# Mutating a nanobody against a Segatella pyrophosphokinase

The target is 2-amino-4-hydroxy-6-hydroxymethyldihydropteridine pyrophosphokinase from Segatella.

Target sequence: MILIMKTRTKVIIAIGSNRNQEENVLKAHEHLSCMFRNSLFGPRMWTEPIGLENSDKFLNQVMLGETICSKKSVLAALRSVEQGCGRRIRGPYRKVDVPLDLDLLLYGDEKLHESEWERDYIQSSISYLEEKDAKRDRKYLR

Starting nanobody, numbered sequentially along the chain: DVQLQESGGGLVQAGGSLRLSCAASGSLLKFFAVGWWRQAPGKEREFVARIGEAGLTDLADSVKGRFTISIDSAENTLALQMNRLKPEDTAVYYCFALGEQLYWGQGTQVTVSS

In silico complex, binder last:
């Protein structure tokens, strides 16, 4: 019991939006900051939609953070935040509408959404965040 | 819409204690997380404390051991017990509730004099 409580689980979350992109990504930033400890946010990056022909550009961001919550609880919370930004709209003749997409990419040592890990902006963002995390000063070590 | 109202702020000398309360118009137990942030003059908001799903609590390192967060389910209020207060704890304290939407209170001033 004594030593079990000092370890937090590392998480990586991909944030994406193709509608009201700056507003919705900012909303995600605020929610994730309230959800996770020691959160770090990578650069925001615009990308063309992947596999979506009738879609606006995506604004993307990646967050690295820590949690004491289970994977199940984290996934449920991310779903709730997505629902709060409105539902996705897909129709045969309508624009693909993704107000907010939150994908848990890493929970501890477990990778999720493995195909997303191959995307260039995901890889560069993770590299950036890992470097920023390593540089984060711990008062007692410096 | 959920309404959040903070109370219990005020002026206290260093080393003293205050108890903040946040009343909610809806059940606090339905949110994924409820907690407190604070903002000192000229500074960005900073995290203070949170109660998450299953009642798990997390506190900022700067307040760990001094602050305690709790929910009074009978009164449907979120509380922050602040002990051994320091001048650097001076800030406006905001409660929040995180569900499908993120709700904030209006804030309550805490001033810790030396």

Every structure here is computed, and every binding outcome is a prediction rather than a measurement.

1. The first mutant is L56→A in CDR2, where the leucine rests against target I68. Predicted binding is about the same, and the starting sequence remains the working design. Alanine only grazes I68, which suggests that this packing contributes little.

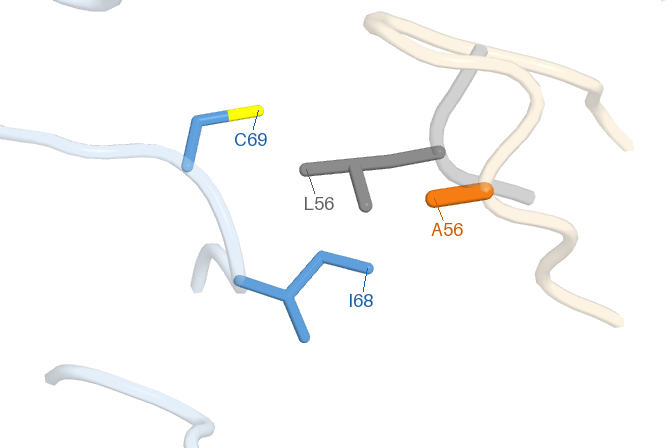
L56→A beside target I68 and C69, with the old side chain gray, the new one orange and target residues blue. The close-ups each come from a single predicted structure, whose polar contacts are dashed; only those that persist from model to model count as bonds in the text.

2. G99→L adds a side chain to a CDR3 glycine that lightly touches target H31, S80 and V81. The mutation is predicted to impair binding. The mutant cannot be placed on the target with confidence, perhaps because leucine needs more room than the site offers.

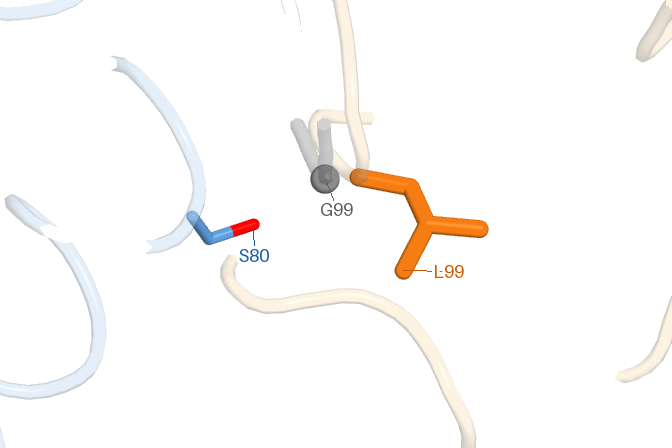
G99→L laid onto the earlier design's pose, near target S80.

3. Q101→E alters a CDR3 glutamine that hydrogen-bonds to the backbone of target G84. This mutant ranks worse, and its binding geometry is uncertain. Glutamate has a similar shape but adds a charge and lacks the amide hydrogen-bond donor, and either difference could matter.

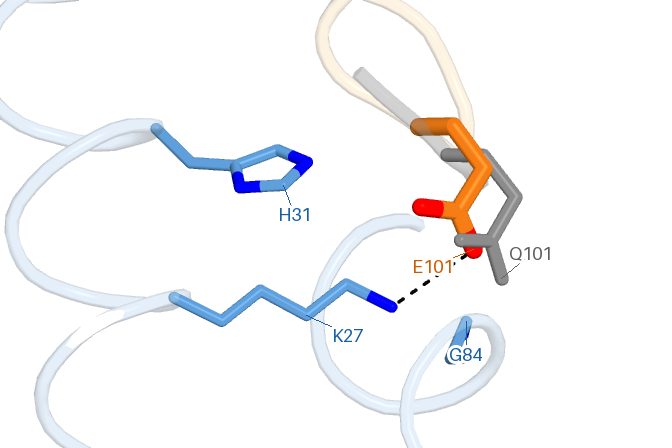
Q101→E with target K27, H31 and G84.

4. G99→P puts proline at the glycine next to target H31, S80 and V81. The predicted effect is negative. No reliable complex emerges, and the proline ring may forbid a loop conformation that glycine allows.

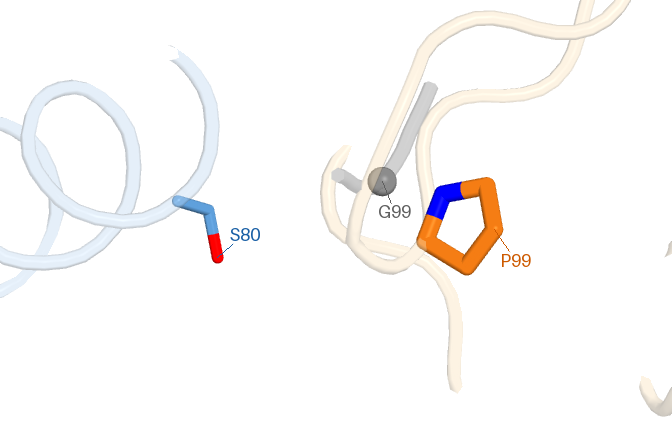
G99→P near target S80.

5. L102→F enlarges a CDR3 leucine that lies against target helix residues E30, H31 and C34. It is predicted to diminish binding greatly. The nanobody has no dependable placement, plausibly because a rigid aromatic ring does not fit the leucine's space.

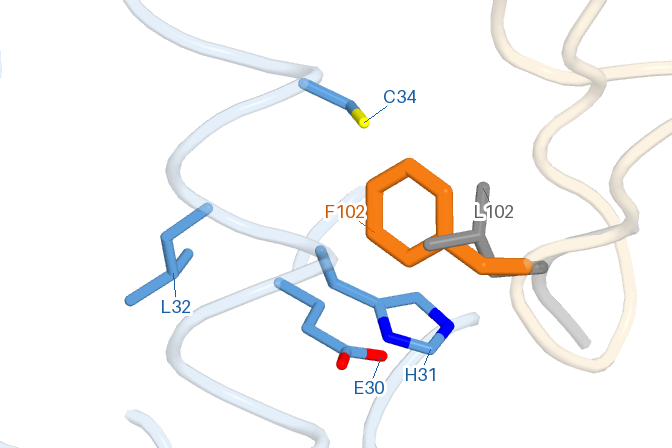
L102→F laid onto the earlier design's pose, with target E30, H31, L32 and C34.

6. F32→H/E100→S changes a CDR1 phenylalanine packed against target M35 and A77, and a CDR3 glutamate whose backbone hydrogen-bonds to target S80. The pair is predicted to improve binding and enters the working design. H32 sits against A77 and S80 and hydrogen-bonds to S80, while S100 keeps the backbone bond. Elsewhere, binder E53 packs against target S73, and binder K64 approaches the like-charged target R37. A polar ring seems suited to this partly polar helix face, although this mutant alone cannot separate the two mutations.

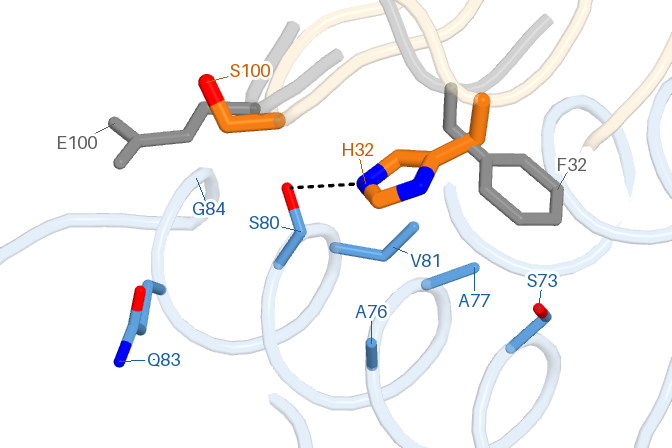
F32→H/E100→S with target S73, A76, A77, S80, V81, Q83 and G84.

7. D58→E/L102→N alters a CDR2 aspartate salt-bridged to target R37, and the leucine on target E30, H31 and C34, whose backbone now also bonds to H31. The mutant is predicted to bind far worse, and its position on the target is unresolved. A longer acid might misalign the bridge, or asparagine might sacrifice nonpolar packing.

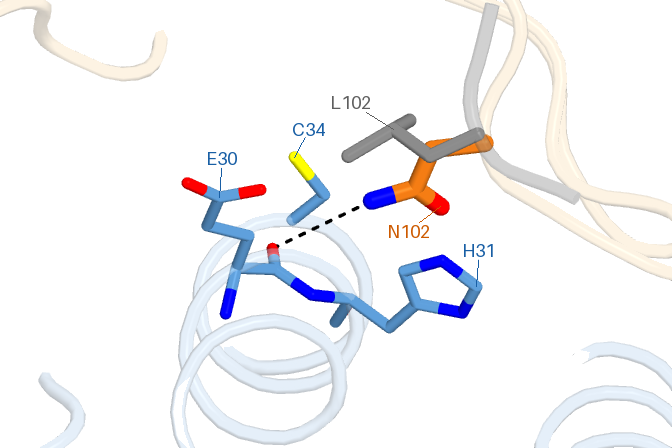
L102→N with target E30, H31 and C34.

8. G55→E replaces a CDR2 glycine that has no consistent target contact. The predicted effect is positive, and E55 is carried forward. The glutamate makes no consistent contact either, but binder L56 now reaches target K6, and binder D58 forms a salt bridge with target R8. The benefit may be indirect, through loop shape or added negative charge near these basic residues.

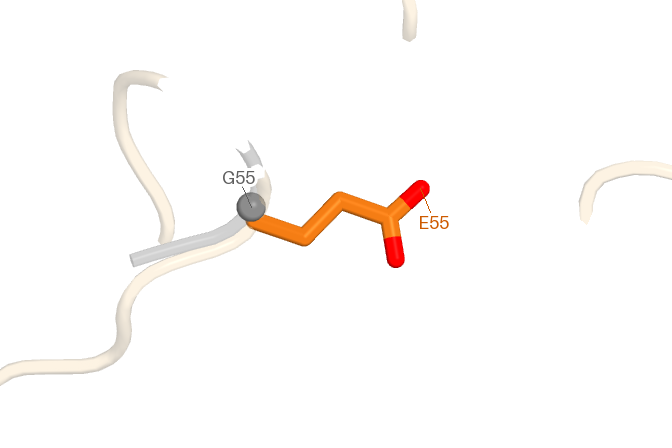
G55→E, with no target residue close enough to be drawn.

9. L56→D/S100→G changes the leucine on target K6 and I68 and the serine whose backbone bonds to target S80. Together they are predicted to impair binding severely. D56 touches target I68 and R37 and gains a salt bridge to R37, but G100 only skims target S80, V81 and G84. Binder H32 loses its hold on S80, and binder Q101 its bond to G84. The new bridge apparently cannot offset a loosened grip on this helix, though neither mutation can be blamed alone.

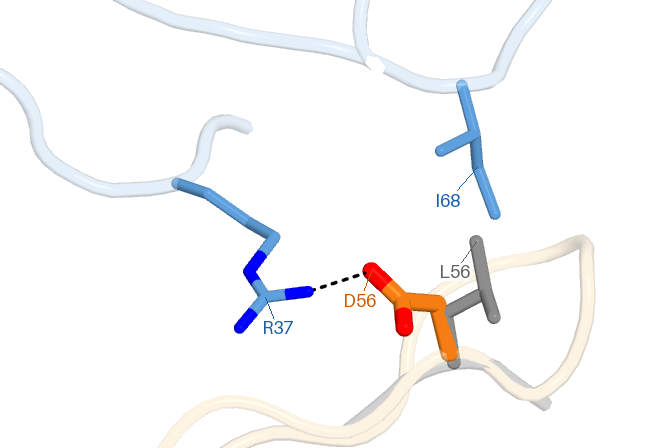
L56→D with target R37 and I68, the old binder laid onto the new pose.

10. L59→V/G99→Q alters a CDR2 leucine whose backbone hydrogen-bonds to target R37, and the glycine near target H31, S80 and V81. The mutant ranks worse. V59 keeps the bond and Q99 merely brushes S80 and V81, so the contacts explain little. The result fits a preference for glycine at 99, but V59 may share the cost.

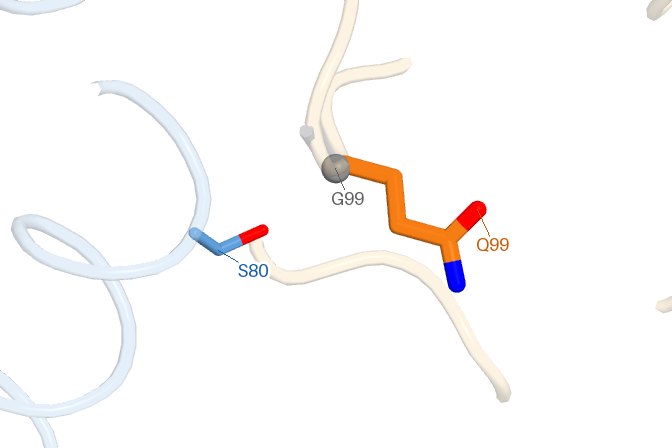
G99→Q near target S80.

11. H32→S/E53→N replaces the histidine on target A77 and S80 and the CDR2 glutamate on target S73. The predicted effect is strongly negative. No trustworthy arrangement is found for the complex. Both side chains become shorter, and either may fail to reach the helix.

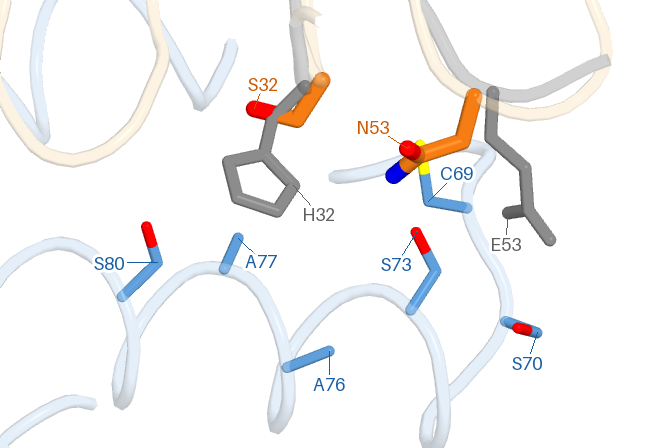
H32→S/E53→N laid onto the earlier design's pose, with target C69, S70, S73, A76, A77 and S80.

12. S100→L exchanges the serine whose backbone bonds to target S80 for a larger, nonpolar residue. This is predicted to diminish binding. Leucine lies against target S80 and Q83, but the hydrogen bond is gone, suggesting that its bulk displaces the backbone.

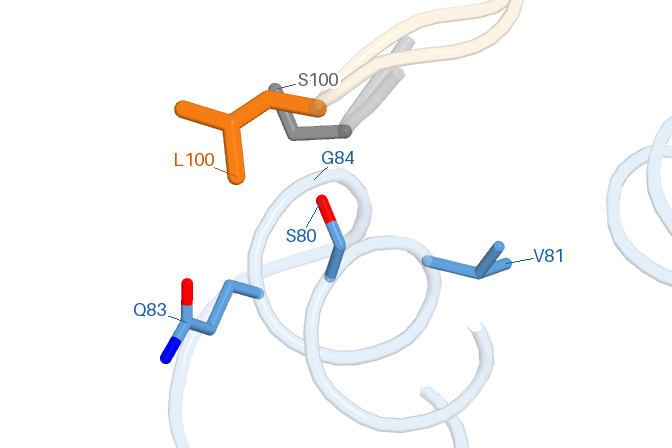
S100→L with target S80, V81, Q83 and G84.

13. Q101→S shortens the residue that bonds to the backbone of target G84. The mutant is predicted to bind worse. Serine makes only glancing contact with target H31, and binder L56 slips off target K6. Taken with Q101→E, this suggests that the position needs both the reach and the amide of glutamine.

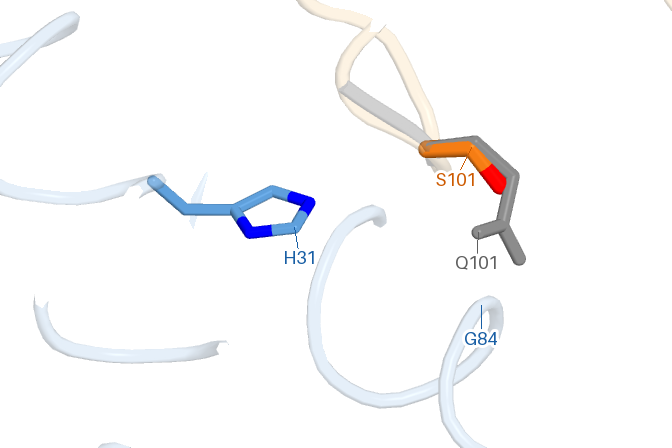
Q101→S with target H31 and G84.

14. H32→F restores the original phenylalanine where histidine contacts target A77 and hydrogen-bonds to target S80. The reversion ranks worse. Phenylalanine touches both residues without the hydrogen bond, while binder L98 gains contact with target C34. Because S100 stays in place, this comparison isolates an advantage for histidine, probably its bond to S80.

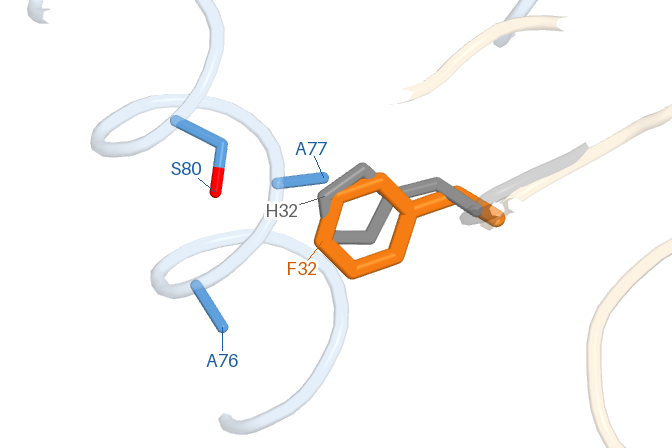
H32→F with target A76, A77 and S80.

15. G52→L adds a side chain at a CDR2 glycine with no lasting target contact. It is predicted to boost binding greatly and joins the working design. Leucine nestles against target M35, I68 and C69, probably burying a hydrophobic patch that glycine leaves uncovered. Binder R45 gains a salt bridge to target E30, and binder R50 adds a bond to the backbone of target S33 and packing against target C34. The backbone bond from binder L102 to target H31 is lost.

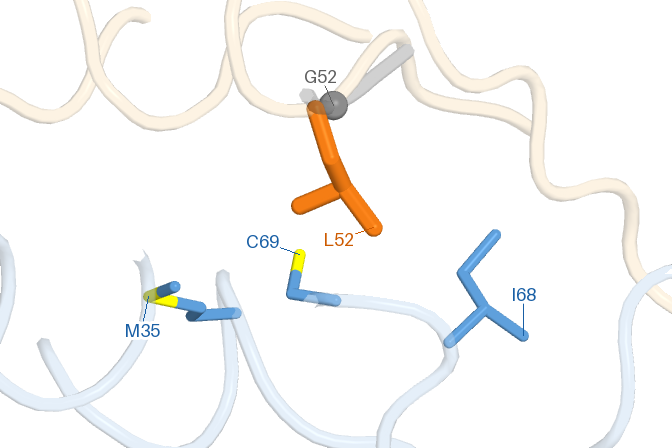
G52→L with target M35, I68 and C69.

16. D58→N neutralizes the aspartate that forms a salt bridge with target R37. This mutant ranks far worse. Asparagine scarcely reaches target R37 and I68. Since the two side chains are nearly the same size, the missing charge is the likely cause.

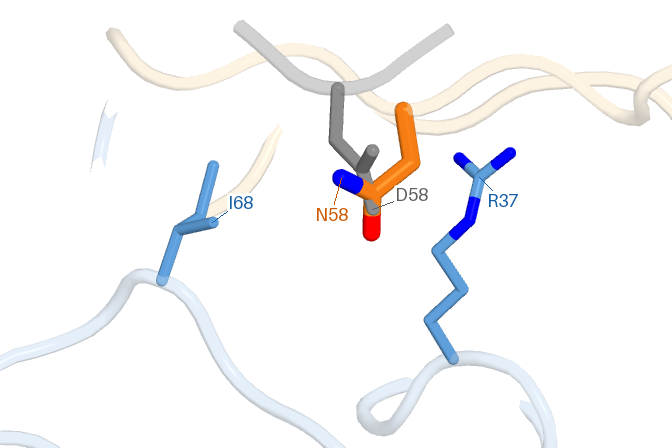
D58→N with target R37 and I68.

17. H32→L replaces the histidine that now rests on target A76, A77 and S80 and hydrogen-bonds to S80. The mutation is predicted to impair binding sharply. Leucine retains only the A77 contact. Binder R45 loses its bridge to target E30, binder R50 leaves target M35, and binder E53 trades packing for a hydrogen bond at target S73. Hydrophobicity alone seems a poor substitute for a flat, hydrogen-bonding ring.

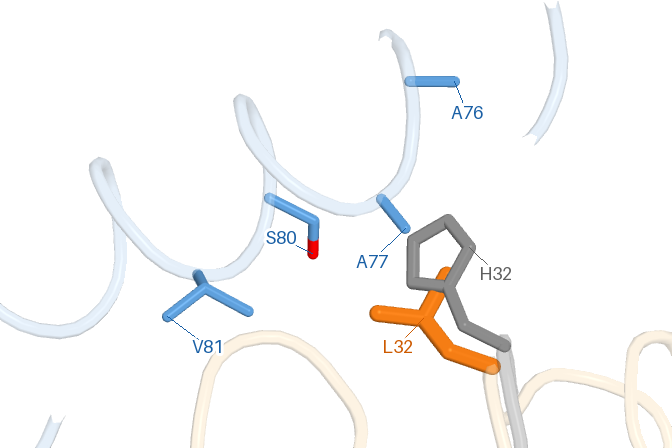
H32→L with target A76, A77, S80 and V81.

The best design overall is mutant 15, which carries F32→H/G52→L/G55→E/E100→S. It is predicted to bind far better than the starting nanobody, and its interface is modelled with confidence.

Final sequence: DVQLQESGGGLVQAGGSLRLSCAASGSLLKFHAVGWWRQAPGKEREFVARILEAELTDLADSVKGRFTISIDSAENTLALQMNRLKPEDTAVYYCFALGSQLYWGQGTQVTVSS

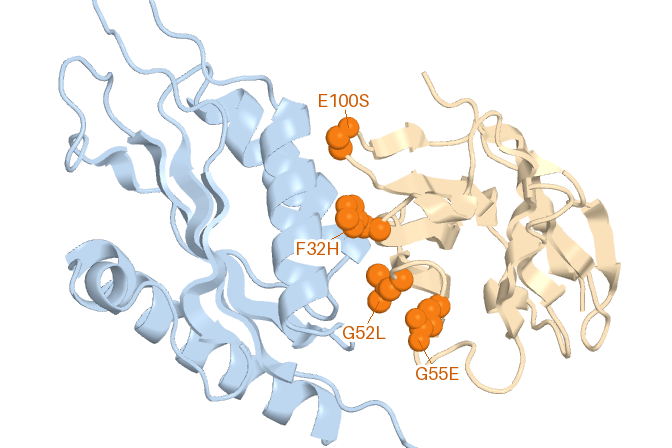
The whole final complex, with the target pale blue, the binder pale orange and side chains that differ from the start as orange spheres.

Against this target, the predictions favor a binder that matches each patch with its own chemistry. Hydrophobic leucine at 52 covers target M35, I68 and C69. Histidine at 32 supplies both a ring and a hydrogen bond at target S80, and negatively charged aspartate at 58 pairs with target R37. Glutamate at 55 is also favored, apparently indirectly, while position 56 tolerates alanine in the starting design.

In CDR3, the predictions favor glycine at 99, a residue such as serine at 100 that preserves the backbone bond to target S80, glutamine at 101 to reach target G84, and leucine at 102 against target E30, H31 and C34. They disfavor bulk or proline at 99, leucine at 100, an acid or a short side chain at 101, phenylalanine at 102, a purely nonpolar residue at 32 and loss of the charge at 58.